# Fitting a helical minibinder to a Uma2 family endonuclease

A lone tryptophan, set in a loop, is the most distinctive residue of this site on a Uma2 family endonuclease from a Solirubrobacterales bacterium. The site also includes nonpolar side chains on helices and strands, and a loop bearing a histidine and an arginine. Every complex described here was modelled, and every binding outcome was predicted from those models rather than measured.

Target sequence: MSTTAIDLLAPVHRITIEQYDQMVDAGVFVEWPRVELIDGLLVEMSPMGEPHSLAIVWLTRSIIRQLDEFQMLGPQIPVRMAEFRSAPEPDIFVTTPDDFRSGRPKPLLTIEVSDASLGYDRITKARLYARRELPDYWIVNLRERVVEIHRAPVDGAYTEHTVHTAGATLRPLLLPDVTLELDDLLAFVDG

Starting binder, 65 residues: MTKEERERLAKILEQNLDLMEKHPEFFSDEILDMVEDDRELIDAYKNGGDKEALDKLIDKYYGEQ

Computed backbone of the complex, before any changes:
Amino acid sequence: MSTTAIDLLAPVHRITIEQYDQMVDAGVFVEWPRVELIDGLLVEMSPMGEPHSLAIVWLTRSIIRQLDEFQMLGPQIPVRMAEFRSAPEPDIFVTTPDDFRSGRPKPLLTIEVSDASLGYDRITKARLYARRELPDYWIVNLRERVVEIHRAPVDGAYTEHTVHTAGATLRPLLLPDVTLELDDLLAFVDG
Amino acid sequence: MTKEERERLAKILEQNLDLMEKHPEFFSDEILDMVEDDRELIDAYKNGGDKEALDKLIDKYYGEQ
């Protein structure tokens, strides 16, 4: 979604996180595709294709094996941001147990696996995560076979952006014991 | 801002309004009363309404809150 387009239609009514919670609790979405709440709008999440699912499986296993007891992985569960009428569901995030239990986690690492949703992940999600001041946001770009890393959020925008290609060893900013080999990820996705 | 991008956003907004009408128990009467005004604004946007046209509709339906 374009940020400019949303601003032009600002008077159109939006859903609060409280209204979203009430609808979830009432079973409104039981037969729906997966949705996430973004800037007060329910947005359907694309069905996961096999490459997307395989990437999540590989990343989950690889990261969990390198975490200690003070770090937990959250797979495709909401990161609640009531102040932004948002509850995105990153494919993977990592935070502490206490932060997880807070109900409003501020992930140390946030990962979106992207195939068909690249503009959404680069623009809409990146802006939201930067406004929440998430320090380390990765887009695993399956189409281009790269990992795009966004860091240093300032005034709702990431100010550092790097692109990592074949042969790269990936290291989260705030998880010093975690390393991920991009070639291994891509080999697993390729089969 | 292409025609395709406008149509995609309009579709998301319209689907959200459809949801509100289908499940009115979660929304105030004031919000539900405005759904048709919201639809008219979305239609104007989708059909390429310029900023001036949109501002007039906003003033007409949402002026002085």
């Amino acid at each position: 979604m374009s940020t400019t387009a949303i601003d032009l239609l600002a008077p159109v009514h939006r859903i609060t996180i409280e209204q979203y919670d009430q609808m979830v609790d009432a079973g409104v979405f039981v037969e729906w595709p997966r949705v996430e709440l973004i800037d007060g709008l329910l947005v359907e999440m694309s069905p996961m294709g096999e490459p997307h699912s395989l990437a999540i499986v590989w990343l989950t296993r690889s990261i969990i094996r390198q975490l200690d007891e003070f770090q937990m992985l959250g797979p495709q569960i909401p990161v609640r941001m009531a102040e932004f009428r948002s509850a995105p569901e990153p494919d993977i995030f990592v935070t502490t147990p206490d932060d997880f239990r807070s109900g409003r986690p501020k992930p140390l690492l946030t990962i979106e696996v992207s195939d068909a949703s690249l503009g959404y992940d680069r623009i809409t999600k990146a802006r939201l995560y930067a406004r929440r001041e998430l320090p380390d946001y990765w887009i695993v770009n399956l189409r281009e076979r790269v990992v795009e890393i966004h860091r240093a959020p300032v005034d709702g925008a990431y100010t550092e952006h790097t692109v990592h290609t074949a042969g790269a060893t990936l290291r989260p900013l705030l998880l010093p014991d975690v390393t991920l080999e991009l070639d291994d990820l891509l080999a697993f996705v390729d089969g | 801002m292409t025609k395709e991008e406008r149509e995609r956003l309009a579709k998301i907004l319209e689907q959200n309004l459809d949801l509100m009408e289908k499940h009115p128990e979660f929304f105030s009467d004031e919000i539900l009363d405005m759904v048709e005004d919201d639809r008219e604004l979305i239609d104007a946007y989708k059909n390429g309404g310029d900023k001036e046209a949109l501002d007039k509709l906003i003033d007409k339906y949402y002026g002085e809150q």

The binder had three helices. On helix 1, Asn16 hydrogen-bonded to the backbone of target Leu42, and Leu19 lay against target Met23, Phe29 and Trp32. Phe26 and Phe27, in the following loop, both met target Met23, while helices 2 and 3 touched the target between Leu9 and His13. Each trial was made from, and compared with, the best design so far, called the working design. Residues below belong to the binder unless assigned to the target.

## The nonpolar faces of helices 1 and 2

In trial 1, L9V, L13A and Y45Q decreased predicted affinity. On helix 1, Val9 no longer reached target Met1 or Ile6, and Ala13 lost target Leu41. On helix 2, Gln45 only grazed target Leu9, where the tyrosine had packed. Together, these smaller side chains probably buried less nonpolar surface.

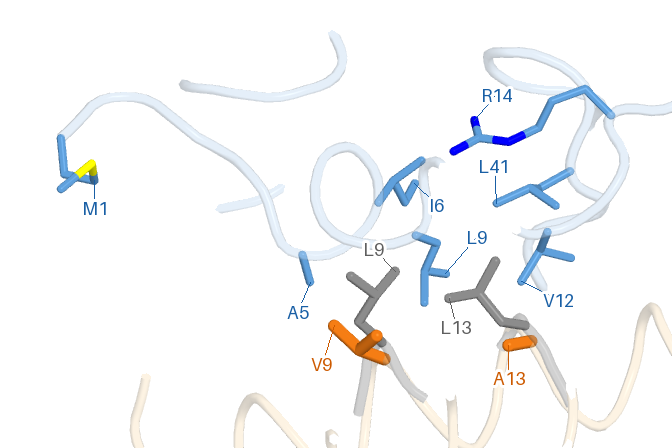
L9V and L13A near target Ala5, Ile6, Leu9 and Leu41, with old side chains gray, new ones orange and target residues blue. Throughout, dashed lines are the polar contacts of just the one model drawn; a bond that most other predictions lack is treated as absent in the text.

Trial 2 combined R8H, F27Y and L41D and gave a far poorer predicted binder, with no reliable placement on the target. Phe27 had rested against target Ile15, Gln19 and Met23, and Leu41 against target Leu9. Burying a hydroxyl or a charge in these largely nonpolar surroundings may have been costly.

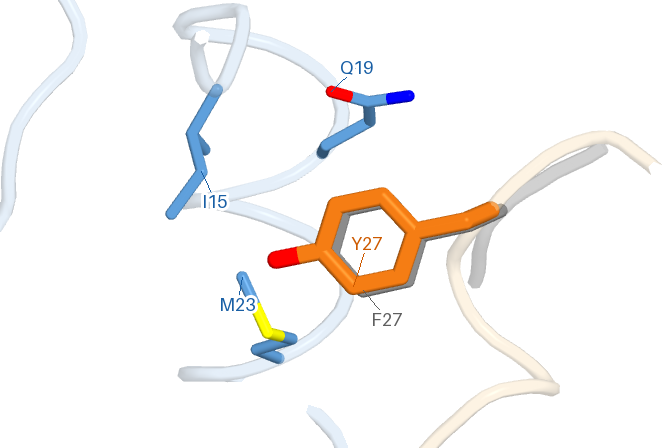
F27Y overlaid on the earlier pose, beside target Ile15, Gln19 and Met23.

The predicted effect of A10L, Q15F, L19Y and I42L in trial 3 was negative. The binder shifted, and Phe15 found target Pro33, Val35, Leu42 and Glu44. However, Tyr19 exchanged target Met23 and Trp32 for target Val28 and Leu42, and position 42 lost target Val12. The added aromatic packing apparently did not compensate.

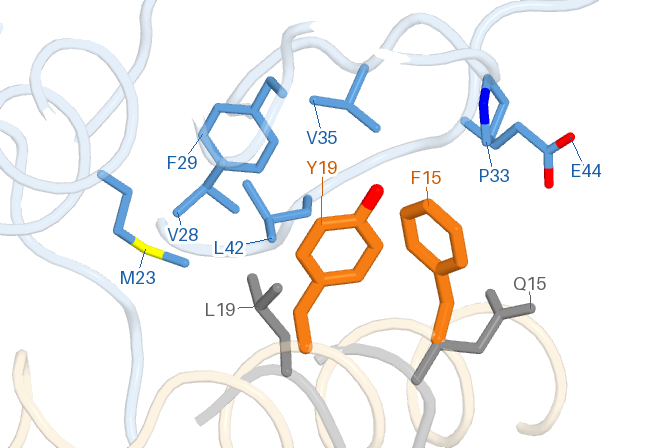
L19Y and Q15F among target Met23, Phe29, Pro33, Val35 and Leu42.

With R8N, L13F, F27M and D38E in trial 4, predicted affinity decreased sharply, and the binder's position became uncertain. Asp38 on helix 2 had hydrogen-bonded to both the backbone and the side chain of target His13. A longer glutamate might have spoiled that geometry, although the packing residues at 13 and 27 also changed shape.

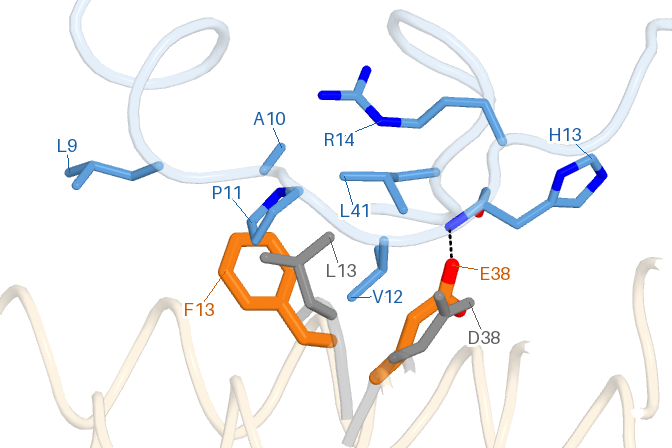
D38E and L13F with target Leu9, Val12, His13 and Leu41.

Trial 5 introduced L19I, K22A, I31T and M34Q, giving a better predicted binder that became the working design. Ile19 kept target Trp32 and reached target Leu42, giving up target Met23 and Phe29. Thr31 stayed against target His13, now joined by Phe27, while Ala22 and Gln34 made no steady contact. Isoleucine, branched close to the backbone, may have suited the space between the target's tryptophan and strand, but its contribution was not isolated. The gain came despite Asp38 losing its bond to the side chain of target His13.

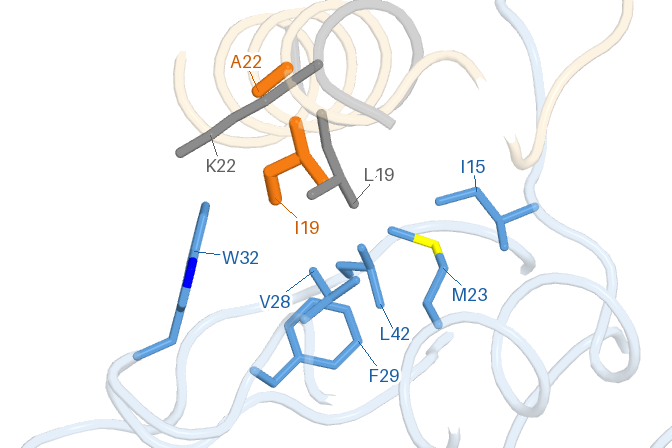
L19I and K22A near target Met23, Phe29, Trp32 and Leu42.

## Helix 1 along the target strand

In trial 6, R8S, I12M, I19A and I42R had a strongly negative predicted effect, leaving no dependable model of the complex. Alanine was probably too short to bridge target Trp32 and Leu42 as Ile19 had. Two other isoleucines were removed with it: Ile12 had packed against target Leu41, and Ile42 against target Val12.

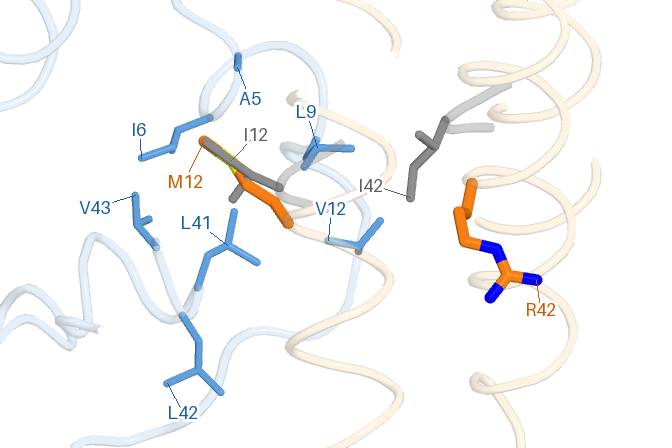
I12M and I42R with target Leu9, Val12, Leu41 and Val43.

N16Y, T31H and Y45I, in trial 7, greatly decreased predicted affinity. Tyr16 bonded to the backbone of target His13 and Gly40, but the asparagine's bond to target Leu42 was gone. His31 added a hydrogen bond to target His13, whereas Ile45 merely brushed target Leu9 and Leu13 lost target Leu41. The new polar contacts seem to have been poor substitutes for the original fit along the strand.

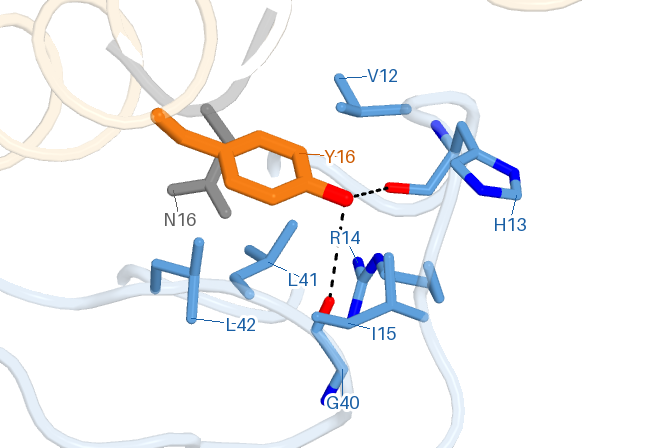
N16Y beside target His13, Gly40, Leu41 and Leu42.

Trial 8 made I12L, N16R and I19F, and the result was a much poorer predicted binder that could not be placed with confidence. All three original residues had touched target Leu41 or Leu42. A short amide is well suited to bonding with a nearby backbone, and arginine and phenylalanine may have crowded this close approach.

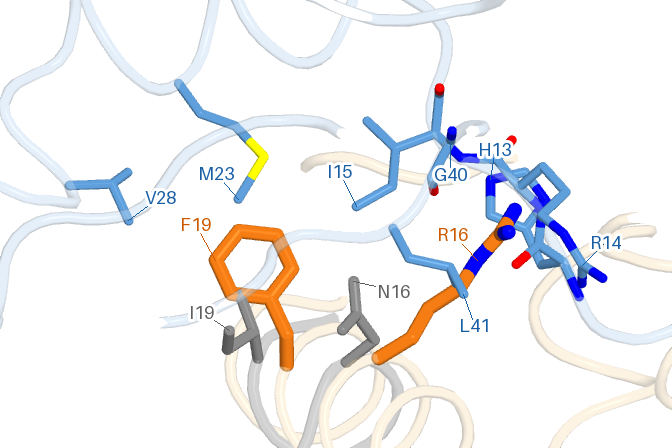
N16R and I19F superimposed on the earlier pose, near target His13, Met23, Val28 and Leu41.

## The binder loop and the target helix

For F26Y, F27V and Y45K in trial 9, the predicted effect was strongly negative, and no convincing pose emerged. Phe26 had covered target Gln22, Met23, Ala26 and Val28, while Phe27 had met target His13, Ile15, Gln19 and Met23. Making one ring more polar and removing the other plausibly disrupted this patch, though Tyr45 and its packing were replaced as well.

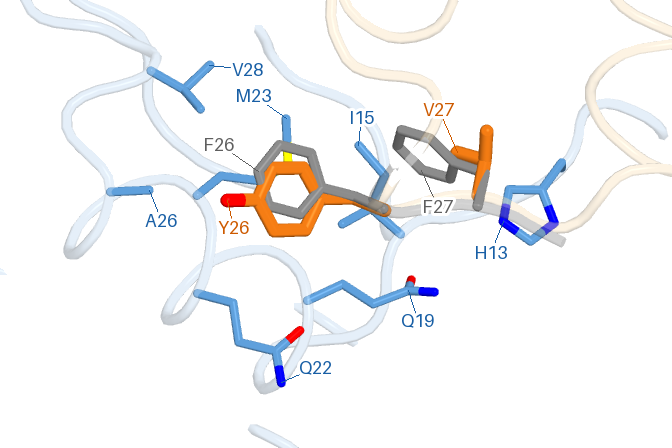
F26Y and F27V facing target Ile15, Gln19, Gln22, Met23 and Val28.

Trial 10 brought together N16Y, F26R, D38I and I58L, and predicted affinity decreased steeply. Without a trustworthy pose, only the former contacts offered clues. Asn16 and Asp38 had each bonded to the target backbone, Phe26 had covered the target helix, and Ile58 had touched target Pro11, so several anchors may have been disturbed at once.

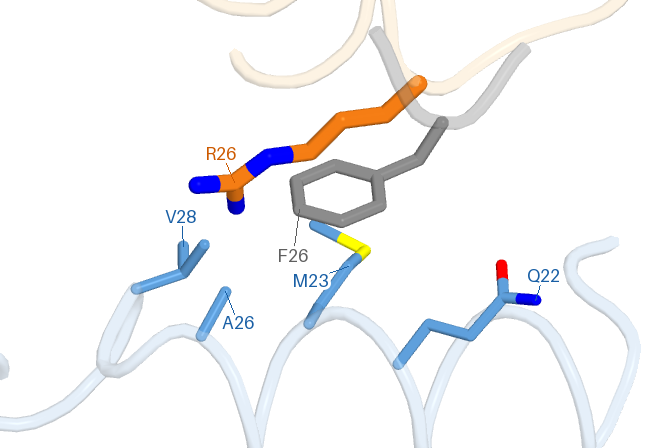
F26R placed on the earlier pose, with target Gln22, Met23, Ala26 and Val28.

## The target tryptophan and the interface edges

L9F, T31I and I42L made a poorer predicted binder in trial 11. Phe9 lost the leucine's contact with target Ala5, position 42 lost target Val12, and Ile31 remained on target His13. As the binder shifted, Asp18 reached target Trp32 but Leu13 left target Leu41. The larger ring at position 9 had found no steady partner.

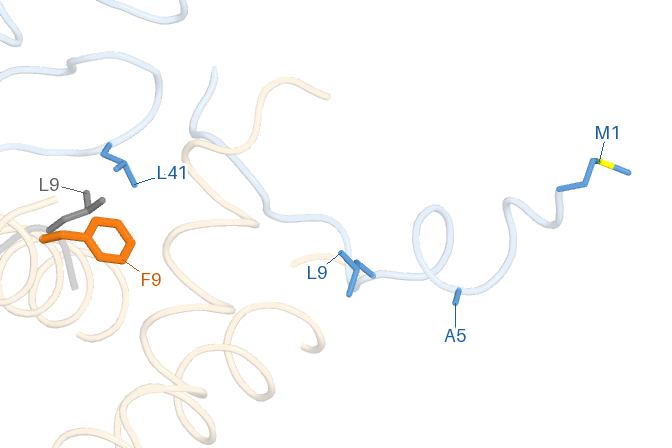
L9F near target Met1, Ala5, Leu9 and Leu41.

In trial 12, I19F, E30S, K51E and Y62F decreased predicted affinity. Phe19 spread across target Met23, Val28, Phe29, Trp32 and Leu42, and Phe62 met target Leu41 and Tyr120 instead of target Pro11. In the altered pose, Leu9 lost target Ala5, Leu13 lost target Leu41, and position 51 lost target Leu8. Broader packing at position 19 may have come at the expense of the fit elsewhere.

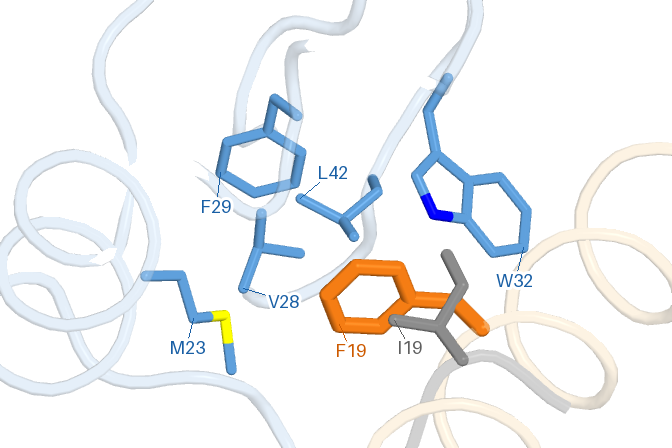
I19F among target Met23, Val28, Phe29, Trp32 and Leu42.

The predicted effect of Q15L, T31I and L41Y in trial 13 was positive, and all three entered the working design. Whereas Gln15 had only skimmed target Glu44, Leu15 packed against target Trp32, as Asp18 and Ala22 now did. Ile31, a return to the starting residue, kept target His13, and Tyr41 kept target Pro11 but not target Leu9. Fuller burial of the broad indole ring probably helped offset the losses, which included the bond from Asp38 to the backbone of target His13.

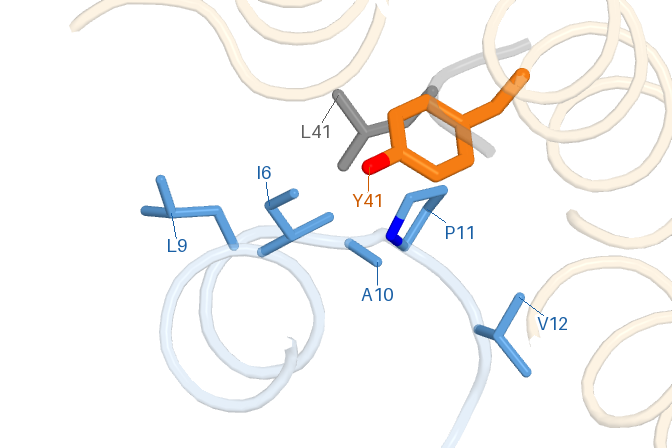
L41Y beside target Leu9, Ala10, Pro11 and Val12.

Trial 14, with L9N, L17Y and F26R, yielded a poorer predicted binder. Arg26 still touched target Met23 and Val28 but lost target Gln22, Ala26 and a backbone hydrogen bond with target Gln19. Tyr17 scarcely reached target Val12, where leucine had packed, and position 9 had no steady contact before or after. The pose shifted, costing target Trp32 its contact with Ala22 and its hydrogen bond with His23. A flexible, charged chain probably covered the target helix less well than a phenyl ring.

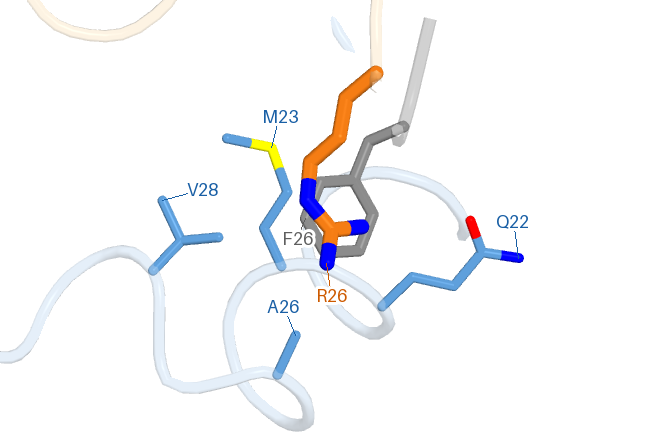
F26R against target Gln22, Met23, Ala26 and Val28.

## Helices 2 and 3 and the binder loop

In trial 15, I42L, K51E and D59S increased predicted affinity and were carried forward. Their own contacts did not explain this, since Leu42 and Glu51 had none that were steady and Ser59 only grazed target Leu9. The binder moved, however, and Lys60 on helix 3 packed against target Leu9, bonded to the backbone of target Ala10 and paired backbone to backbone with target Val12. This attachment may have outweighed the loss of packing by Leu13 and Asp38 on target Val12 and by Met20 on target His13.

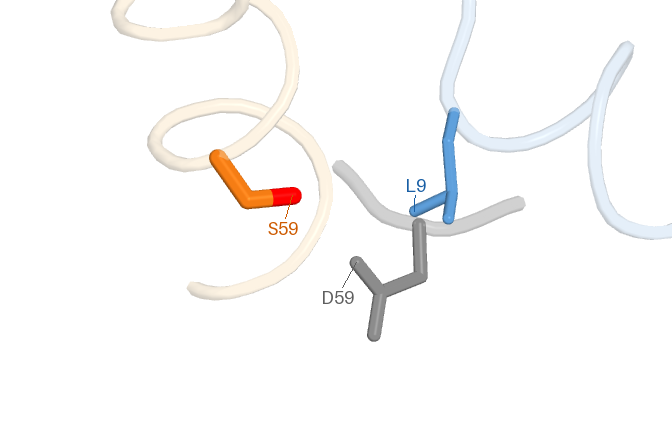
D59S near target Leu9, with the old binder laid onto the new pose.

N16R, F26E, Q34E and D38I had a large negative predicted effect in trial 16, and the complex could not be modelled confidently. Asn16 had still bonded to target Leu42, and Phe26 had still covered target Met23, Ala26 and Val28, a patch ill suited to a carboxylate. These seem likelier causes than the changes at Gln34, which had touched target Ala10, and at Asp38, by then hardly engaged.

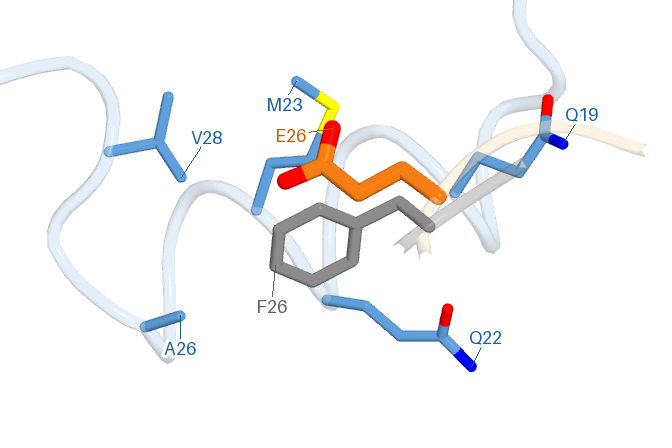
F26E overlaid on the earlier pose, near target Gln22, Met23, Ala26 and Val28.

With D38G, L57H, K60R and E64D in trial 17, predicted affinity decreased. Arg60 preserved the lysine's charge but none of its contacts, and in the shifted pose Tyr61 lost target Arg14. His57 gained packing on target Pro11, while Gly38 and Asp64 made no lasting contact. Because arginine can form the same main-chain bonds as lysine, the loss probably reflected how helix 3 was positioned.

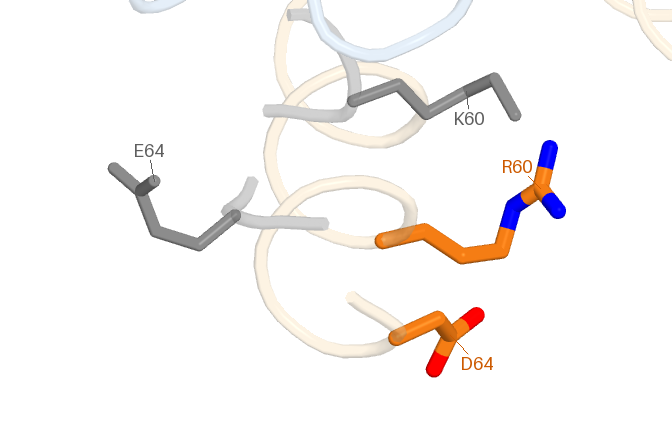
K60R and E64D, with the old binder laid onto the new pose and no target residue near enough to draw.

Trial 18 combined I12G, L15Q, F26W and I31V, producing a far poorer predicted binder with no reliable pose. Glycine removed the side chain that had lain on target Leu41 and Val43, and may also have destabilized helix 1. Glutamine replaced a nonpolar partner of target Trp32, valine shortened one of target His13, and tryptophan may have been too bulky for position 26.

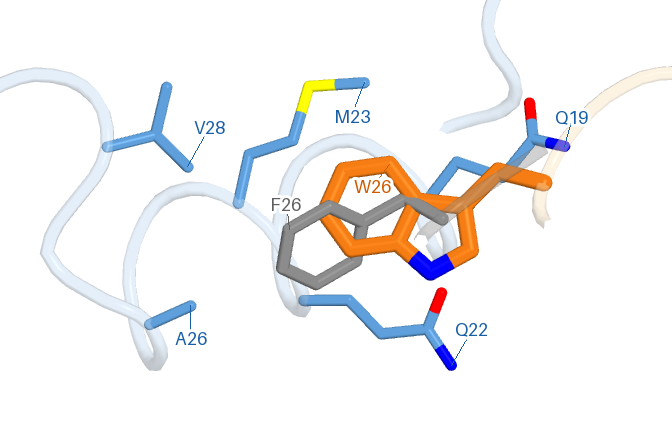
F26W with target Gln19, Gln22, Met23, Ala26 and Val28.

## The interface as a whole

The best design came from trial 15 and was a far better predicted binder than the start. It carried Q15L, L19I, K22A, M34Q, L41Y, I42L, K51E and D59S.

Final sequence: MTKEERERLAKILELNLDIMEAHPEFFSDEILDQVEDDREYLDAYKNGGDEEALDKLISKYYGEQ

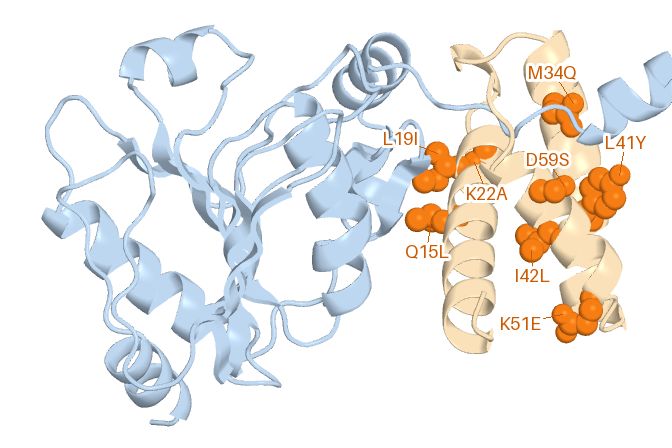
The final complex, with the target pale blue, the binder pale orange and side chains that differ from the start shown as orange spheres.

The predictions favored medium-sized aliphatic side chains on helix 1: Ile12 and Leu13 against target Leu41, and Leu15 and Ile19 around target Trp32, supported by Ala22 and His23. They favored a short amide, Asn16, bonding to the backbone of target Leu42, and plain phenyl rings at positions 26 and 27 over target Met23. Isoleucine or threonine served at position 31 beside target His13, while Lys60 and Tyr61 held the target loop from Ala10 to Arg14 through packing and backbone hydrogen bonds.

The predictions disfavored bulky replacements for Asn16, alanine or aromatic rings at position 19, and truncation at positions 12 and 13. Every variant that altered Phe26 or Phe27 also fared worse, whether the new residue was charged, aliphatic or another aromatic. Since replacements always came in groups, these preferences remain inferences, but they point toward keeping the backbone bond and the two phenylalanines while covering the target tryptophan with compact nonpolar side chains.